Mutants of a nanobody against a ChrR-like cupin domain

A glutamate, carrying its negative charge on a loop next to a proline, marked the site studied on this ChrR-like cupin domain-containing protein. The binder was a nanobody (VHH) of 116 residues. Nothing was measured at the bench: all structures and effects on binding came from computational prediction.

Target sequence: MAKLYRLVSFLTLVAPTAGAEHGGMSETLEGPETPGYTWSELATAPSRALFPGIRLRPLWVGDNGASAQVVEIDPGACWEGIDVHEPGPEEVYVVSGTFNDGARDYPAGTFIHAPAGSWHVPQSRTGCVLFVFYPEG

Starting nanobody: QVQLVESGGGLVQPGGRLRLSCAASGFTFSSYAAQWYRQSPGTERELVAAISSGGKTLDYGDSVKGRFTISRDNAKTTVYLEMNSLKPEDTATYYCSAQRNKLAYWGRGTQVTVSS

A model of the two together, with the target as the first chain:
Amino acid sequence: MAKLYRLVSFLTLVAPTAGAEHGGMSETLEGPETPGYTWSELATAPSRALFPGIRLRPLWVGDNGASAQVVEIDPGACWEGIDVHEPGPEEVYVVSGTFNDGARDYPAGTFIHAPAGSWHVPQSRTGCVLFVFYPEG
Amino acid sequence: QVQLVESGGGLVQPGGRLRLSCAASGFTFSSYAAQWYRQSPGTERELVAAISSGGKTLDYGDSVKGRFTISRDNAKTTVYLEMNSLKPEDTATYYCSAQRNKLAYWGRGTQVTVSS
């Protein structure tokens, strides 16, 4: 057992750290290089006001027009008009607080699929943060 | 450059009718929902009517239901509001909007005044 562990550890070659080699998994794991990865941090994402108390923070736009963003709704804020989902569906995840679509409340941890052509009136009595994804633009 | 230009507003007597048009240019109008809103001084802007990109009526404001009709012609890149049985409370600036997802373009508005 001990001899096998040492052989496996050395075969997994990682940084030449003064490292910690007992039992196979090193203290350092390397993954592949991440070509083509992009990322955004919400704290530094630019903010666009949509309505009083409602902001949109873009996170990512893909080559086919798909996009991801965060929508922040302050307590008591309500969309001024309707929010129509076009051209495609809208995928929503309630990150925090309670989201209301004009018909019902959705607590944090809720996923909502809104079909293309549907509409709602985003609002929140408590305030909420939504992750919003448009898979088809 | 993106433009939405409203027309057809004016002064009309109670019980009269008007047809508003909103001409769109500079973007693919046929992939956008379209809406009419209105606002009087000292009030919040309110939804009047909404229509899907494919021409399906989505909603009317309660105060205009049965009197107003929204329609669109994607070949002419235009959305319309047929306004019948006009009342003094319909007096407002009427705005056209084109919406794709959470982002919208807005026109500058056209004035409708319903007065004797």

Residues are numbered sequentially along each chain, not by an antibody scheme. In the starting model, the binder's S53 (CDR2) and the backbone of its N101 (CDR3) hydrogen-bonded to that glutamate, target E86. Binder K102 formed salt bridges with target D83 and E90, while framework Y37 and L47 met target I82. All mutations were in the binder, and each mutant was built on and compared with the baseline, the best design up to that point.

1. S52H/N101L changed a CDR2 serine that grazed target E86 and a CDR3 asparagine that lay against target Y134 and shared a backbone hydrogen bond with E86. Predicted binding worsened sharply. The model could not place the nanobody reliably, leaving no contacts to show which mutation was responsible.

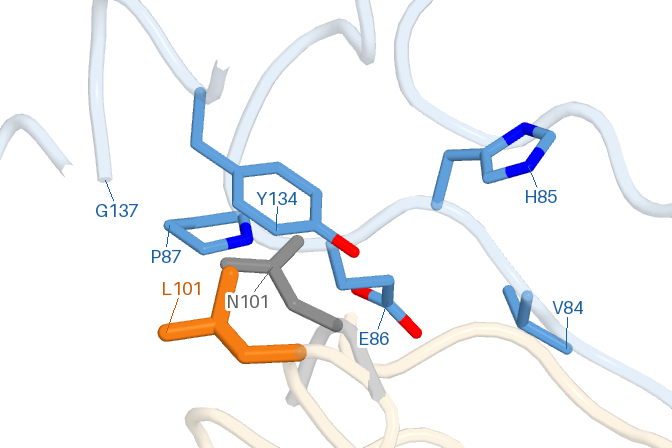
N101L near target E86, P87 and Y134, with the old side chain in gray, the new one in orange and target residues in blue. These views use one predicted model apiece and draw its polar contacts as dashes; the description keeps to bonds found in a majority of the models.

2. A50I/S53R replaced two CDR2 residues: A50 rested on target I82, and S53 hydrogen-bonded to target E86. The pair was predicted to be highly detrimental to binding. No dependable complex emerged. Although arginine complements glutamate in charge, its length may have prevented the close hydrogen bonding that serine made.

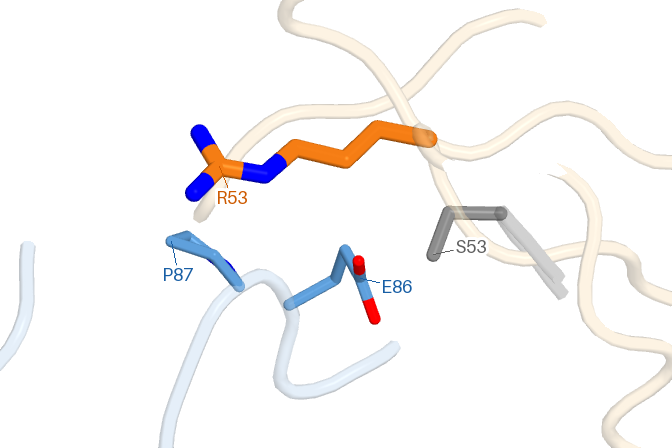
S53R beside target E86 and P87.

3. A50Y/N101V put an aromatic ring at the alanine touching target I82 and a branched side chain at the asparagine touching target Y134. In terms of predicted binding, this was a large step backward. The binding mode became uncertain. Crowding at position 50 was a plausible cause, though it could not be separated from the valine's effect.

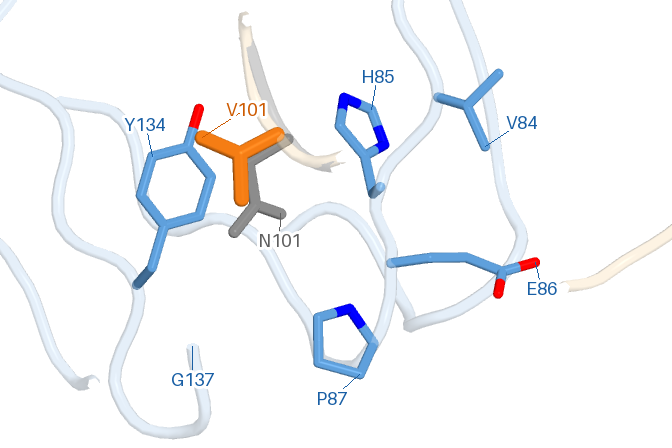
N101V near target E86, P87 and Y134.

4. A33N/L58F/R100Y altered all three CDRs. A33 had contacted target V84, L58 target V84 and W119, and R100 target P87. With these mutations, engagement of the target was expected to be severely impaired. The prediction settled on no trustworthy arrangement. A polar amide may have suited the nonpolar V84 poorly, but any of the three could have contributed.

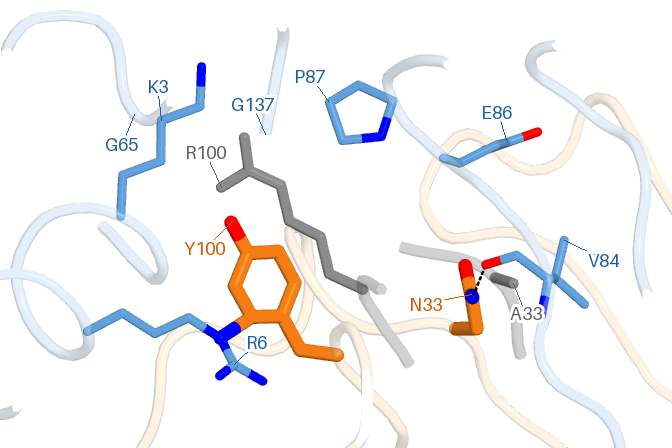
R100Y and A33N with target residues including V84, E86 and P87.

5. R100A/N101W shortened the CDR3 arginine lying on target P87 and enlarged its neighbour, which met target E86 and Y134. Against the target, this mutant was predicted to perform far worse than the baseline. Its placement was unreliable; removing the arginine's contact and introducing a bulky indole were both possible causes.

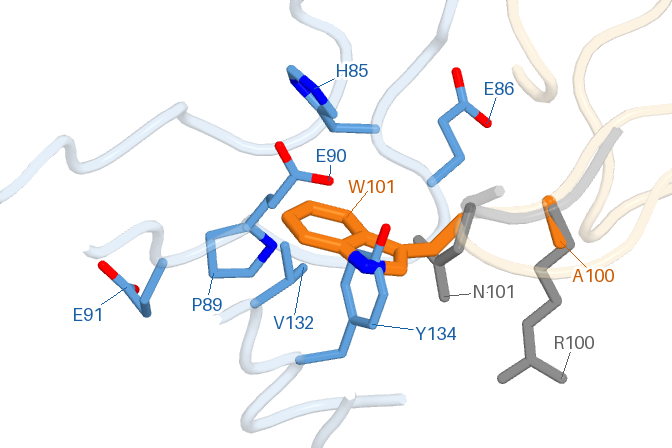
N101W and R100A, laid onto the earlier design's pose, near target E86, E90 and Y134.

6. S31K lengthened a CDR1 serine that only brushed target E86 and P87. Predicted binding improved. The lysine lay against P87, probably using its long aliphatic stem to cover the proline ring, and its charge may have suited the acidic surroundings. Elsewhere, binder Q99 traded its hydrogen bond with target D83 for one with the I82 backbone and left V84, while binder S53 lost its backbone hydrogen bond to E86. S31K was carried into the baseline.

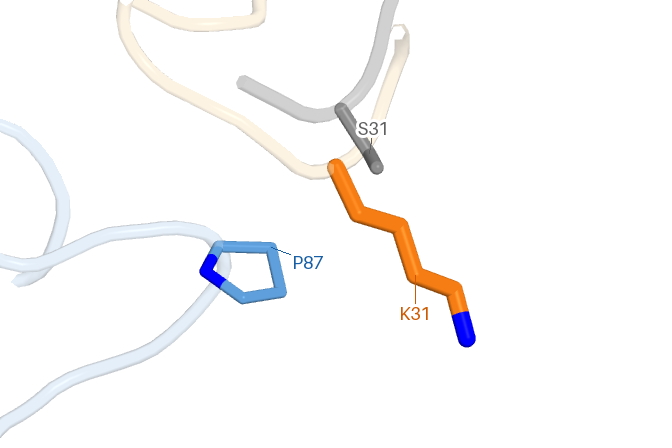
S31K beside target P87.

7. R100K/N101Y changed the CDR3 residues resting on target P87 and Y134, respectively. Together, the mutations were predicted to be strongly detrimental to binding. The model gave no credible docking. Lysine preserved the positive charge at position 100, so charge there was evidently not sufficient, but neither mutation could be blamed individually.

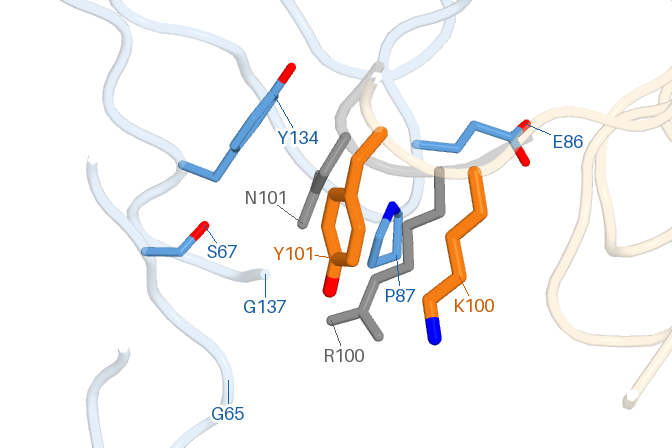
N101Y and R100K near target E86, P87, Y134 and G137.

8. D59H replaced the CDR2 aspartate that sat against target W119. For predicted binding, it was a major setback relative to the baseline. This mutation alone left the complex poorly defined. Histidine can stack with tryptophan, but the position may have depended on aspartate's compact shape or its charge.

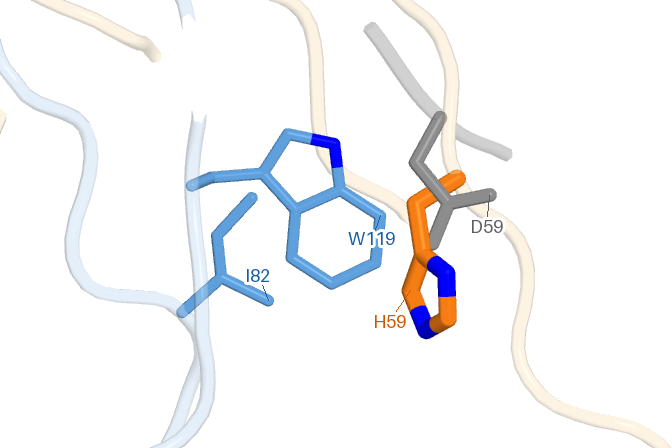
D59H near target I82 and W119.

9. L58F/D59E enlarged adjacent CDR2 residues, the leucine touching target V84 and W119 and the aspartate touching W119. Engagement was expected to be greatly impaired. Again the nanobody had no well-defined position. Glutamate retained the negative charge, hinting that length mattered at position 59, although the phenylalanine confounded that reading.

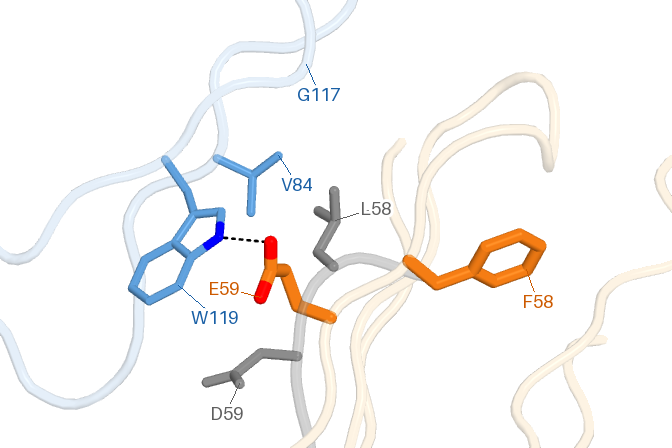
D59E and L58F near target V84, G117 and W119.

10. S52G/G54R removed the CDR2 side chain that skimmed target E86 and added one where glycine had made no lasting contact. This mutant was predicted to perform better than the baseline. G52 remained marginal to E86 and R54 only grazed target P87, so direct contacts did not explain the gain. Altered loop flexibility or longer-range attraction to the acidic site may have helped. Both mutations were kept.

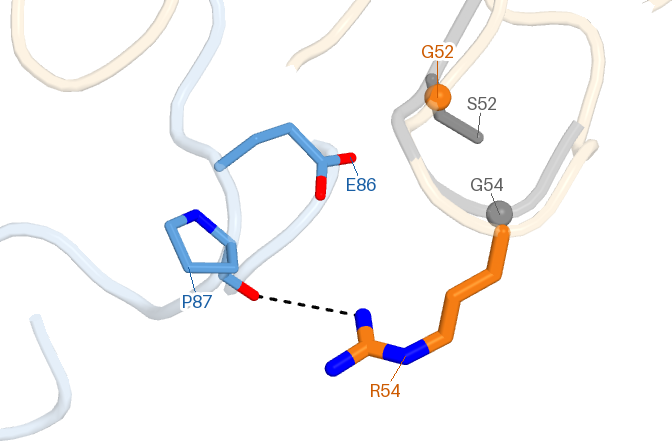
S52G and G54R beside target E86 and P87.

11. N101Y/L103I/A104L remodelled CDR3, where N101 had touched target Y134, L103 had touched target R48, and A104 had no steady partner. Predicted binding improved. Y101 lay along target E86, P87, G88, Y134 and G137, hydrogen-bonding to the backbones of E86, G88 and G137. I103 lost contact with the target, but L104 reached the aromatic target residues F51 and W79. Binder K102 gained a backbone hydrogen bond to R48, and binder Q99 regained its bond to target D83.

A ring with a polar tip and a leucine against aromatic surface both offered plausible benefits, though neither was isolated. N101Y had also appeared in mutant 7, so its effect apparently depended on the accompanying residues. All three mutations entered the baseline.

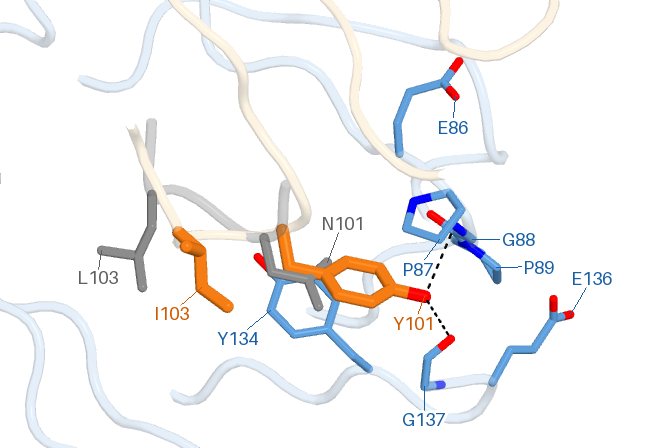
N101Y and L103I with target residues including E86, P87, G88, Y134 and G137.

12. G52N/S53K changed the CDR2 glycine at the fringe of target E86 and the serine hydrogen-bonded to it. The pair was predicted to be very detrimental to binding. N52 remained peripheral, while K53 leaned on E86 and P87 without the serine's hydrogen bonds or any salt bridge. As in mutant 2, a long cation seemed a poor substitute for a short hydroxyl.

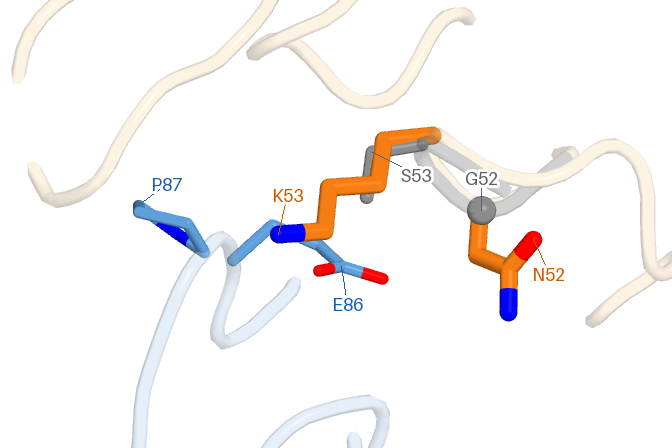
S53K and G52N beside target E86 and P87.

13. A33L/S53V enlarged the CDR1 alanine, which by now touched target V84 and E86, and replaced the CDR2 serine bonded to E86. In predicted binding, the mutant fell far behind the baseline. No reliable complex was obtained. Valine had no hydroxyl to offer the glutamate, and leucine may have overfilled the space beside V84.

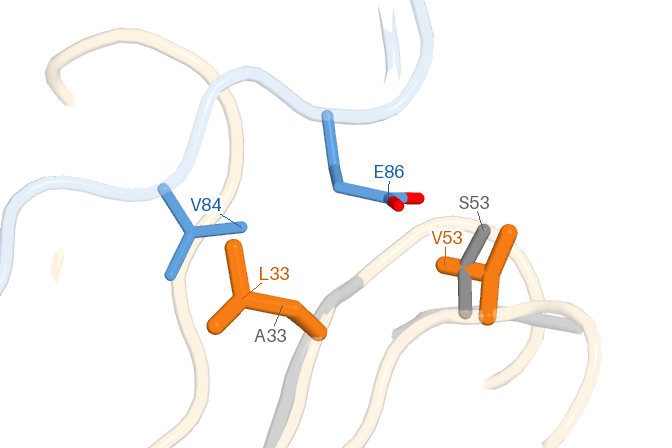
A33L and S53V, laid onto the earlier design's pose, near target V84 and E86.

14. L58F alone replaced the CDR2 leucine, whose target partner was now V84. Engagement was expected to be impaired. The ring reached target I82, V84 and W119, and binder K56 gained a hydrogen bond to the target G117 backbone. However, binder Y37 shifted its hydrogen bond from the backbone of target I82 to that of E80, and binder A33 lost E86. The larger side chain apparently bought local contact by displacing its neighbours.

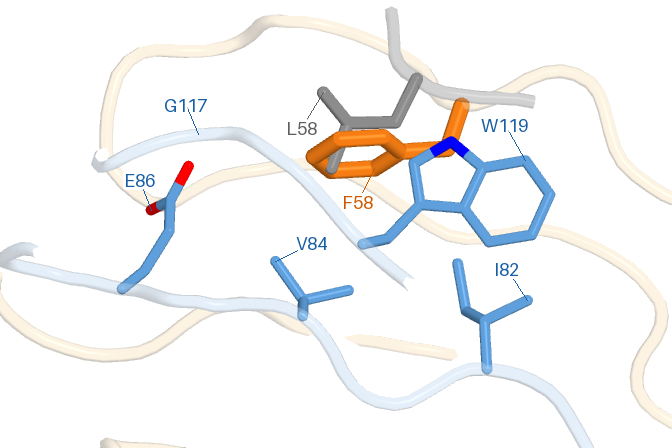
L58F among target I82, V84, G117 and W119.

15. G52L/S53G/L58F changed three CDR2 residues: the glycine and serine at target E86 and the leucine at target V84. This mutant was predicted to perform worse than the baseline. L52 contacted target E86 and G117, F58 again spanned target I82, V84 and W119, and G53 kept only the backbone hydrogen bond to E86. The added nonpolar contact seemingly did not offset the phenylalanine and the missing hydroxyl.

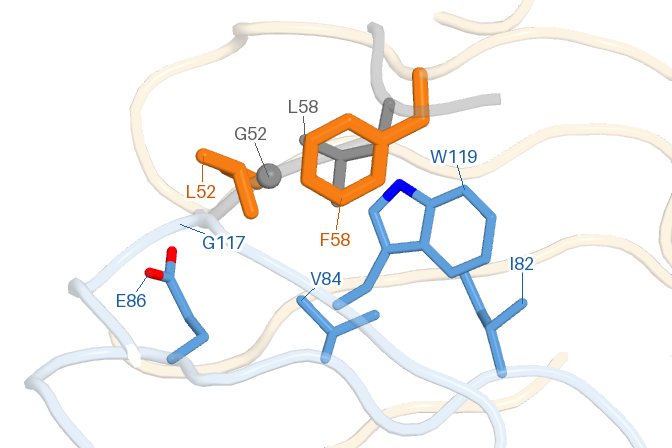
L58F and G52L near target I82, V84, E86, G117 and W119.

16. G52S/Y101N restored two starting residues, replacing the glycine near target E86 and the tyrosine stretched along target E86, P87, G88, Y134 and G137. Predicted binding worsened markedly. S52 hardly met E86. N101 kept Y134 and hydrogen bonds to the E86 and G137 backbones but lost P87 and G88, and binder K102 lost its bond to target R48. These losses pointed to the tyrosine's value, although position 52 had also changed.

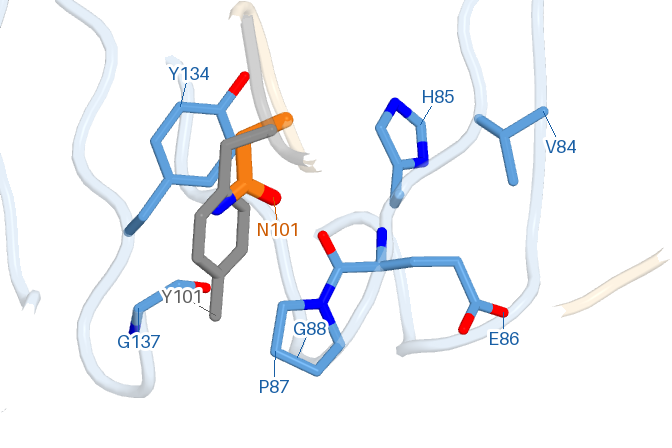
Y101N near target E86, P87, G88, Y134 and G137.

17. D59W/Y101W/L104I replaced the CDR2 aspartate at target W119, the CDR3 tyrosine along the target's E86 loop, and the CDR3 leucine at target F51 and W79. The combination was predicted to be severely detrimental to binding. The docking could not be trusted. Tryptophan lacked tyrosine's hydroxyl and was much larger than aspartate, so either position might have been at fault, as might the isoleucine.

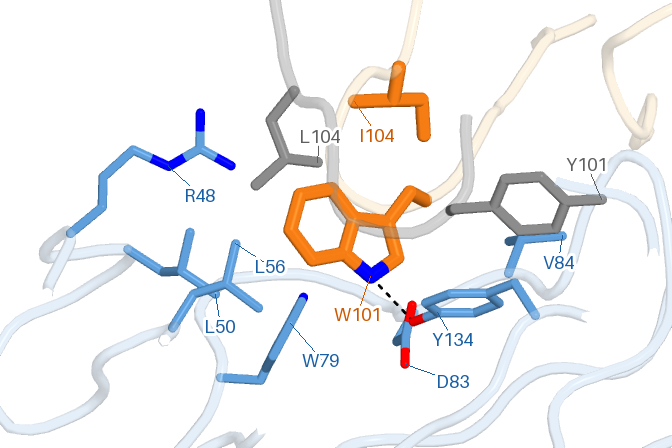
Y101W and L104I with target residues including R48, L56, W79 and Y134.

18. L58D/R100Y changed the CDR2 leucine on target V84 and the CDR3 arginine on target P87. In terms of predicted binding, it was a large step down from the baseline. The model found no convincing complex. A carboxylate against valine was probably unfavorable, and the mutations together also made the binder more negative toward an acidic site.

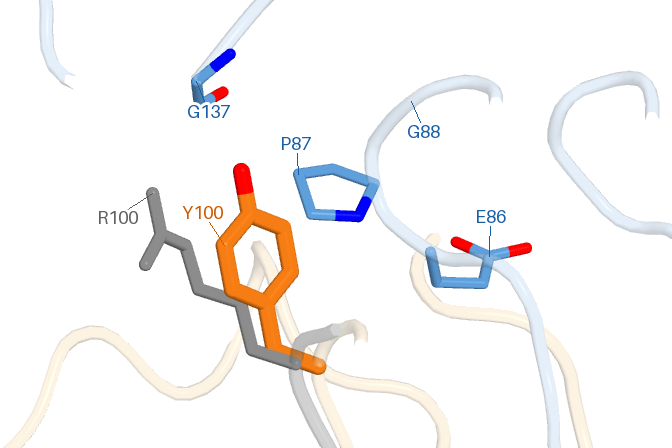
R100Y, laid onto the earlier design's pose, near target E86, P87, G88 and G137.

The best design overall was mutant 11, carrying S31K/S52G/G54R/N101Y/L103I/A104L. It was predicted to bind far better than the starting nanobody, with a confidently modelled interface.

Final nanobody: QVQLVESGGGLVQPGGRLRLSCAASGFTFSKYAAQWYRQSPGTERELVAAIGSRGKTLDYGDSVKGRFTISRDNAKTTVYLEMNSLKPEDTATYYCSAQRYKILYWGRGTQVTVSS

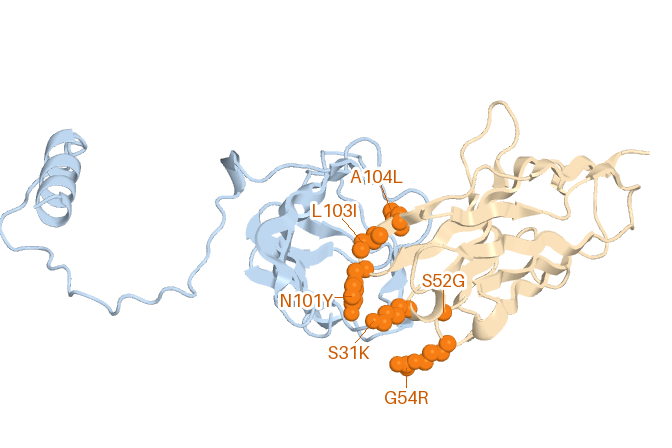
The whole final complex, with the target in pale blue, the binder in pale orange and side chains that differ from the start as orange spheres.

The predictions favored a binder that combined short-range hydrogen bonds to the target's E86 loop with closely fitted nonpolar contacts. In CDR3, that meant tyrosine at 101 along target E86, P87, G88 and G137, and leucine at 104 against target F51 and W79, with arginine retained at 100 on target P87. Binder K102, pairing with target D83 and E90, also carried the interface, as did Q99, Y37 and L47 along the target stretch from G81 to V84; none of these was varied. Outside CDR3, the preferred residues were serine at 53 for target E86, alanine at 33 and leucine at 58 for target V84, and aspartate at 59 for target W119. Lysine at 31 and the G52/R54 pair helped at the edge.

The predictions argued against phenylalanine at 58 and histidine at 59, each tested alone. On weaker evidence from combined mutations, they also disfavored larger residues at 33 and 50, replacement of R100, and leucine, valine or tryptophan at 101. Positive charge was tolerated at the rim of this acidic site, but the models favored keeping it out of position 53, where a small hydroxyl met target E86 directly.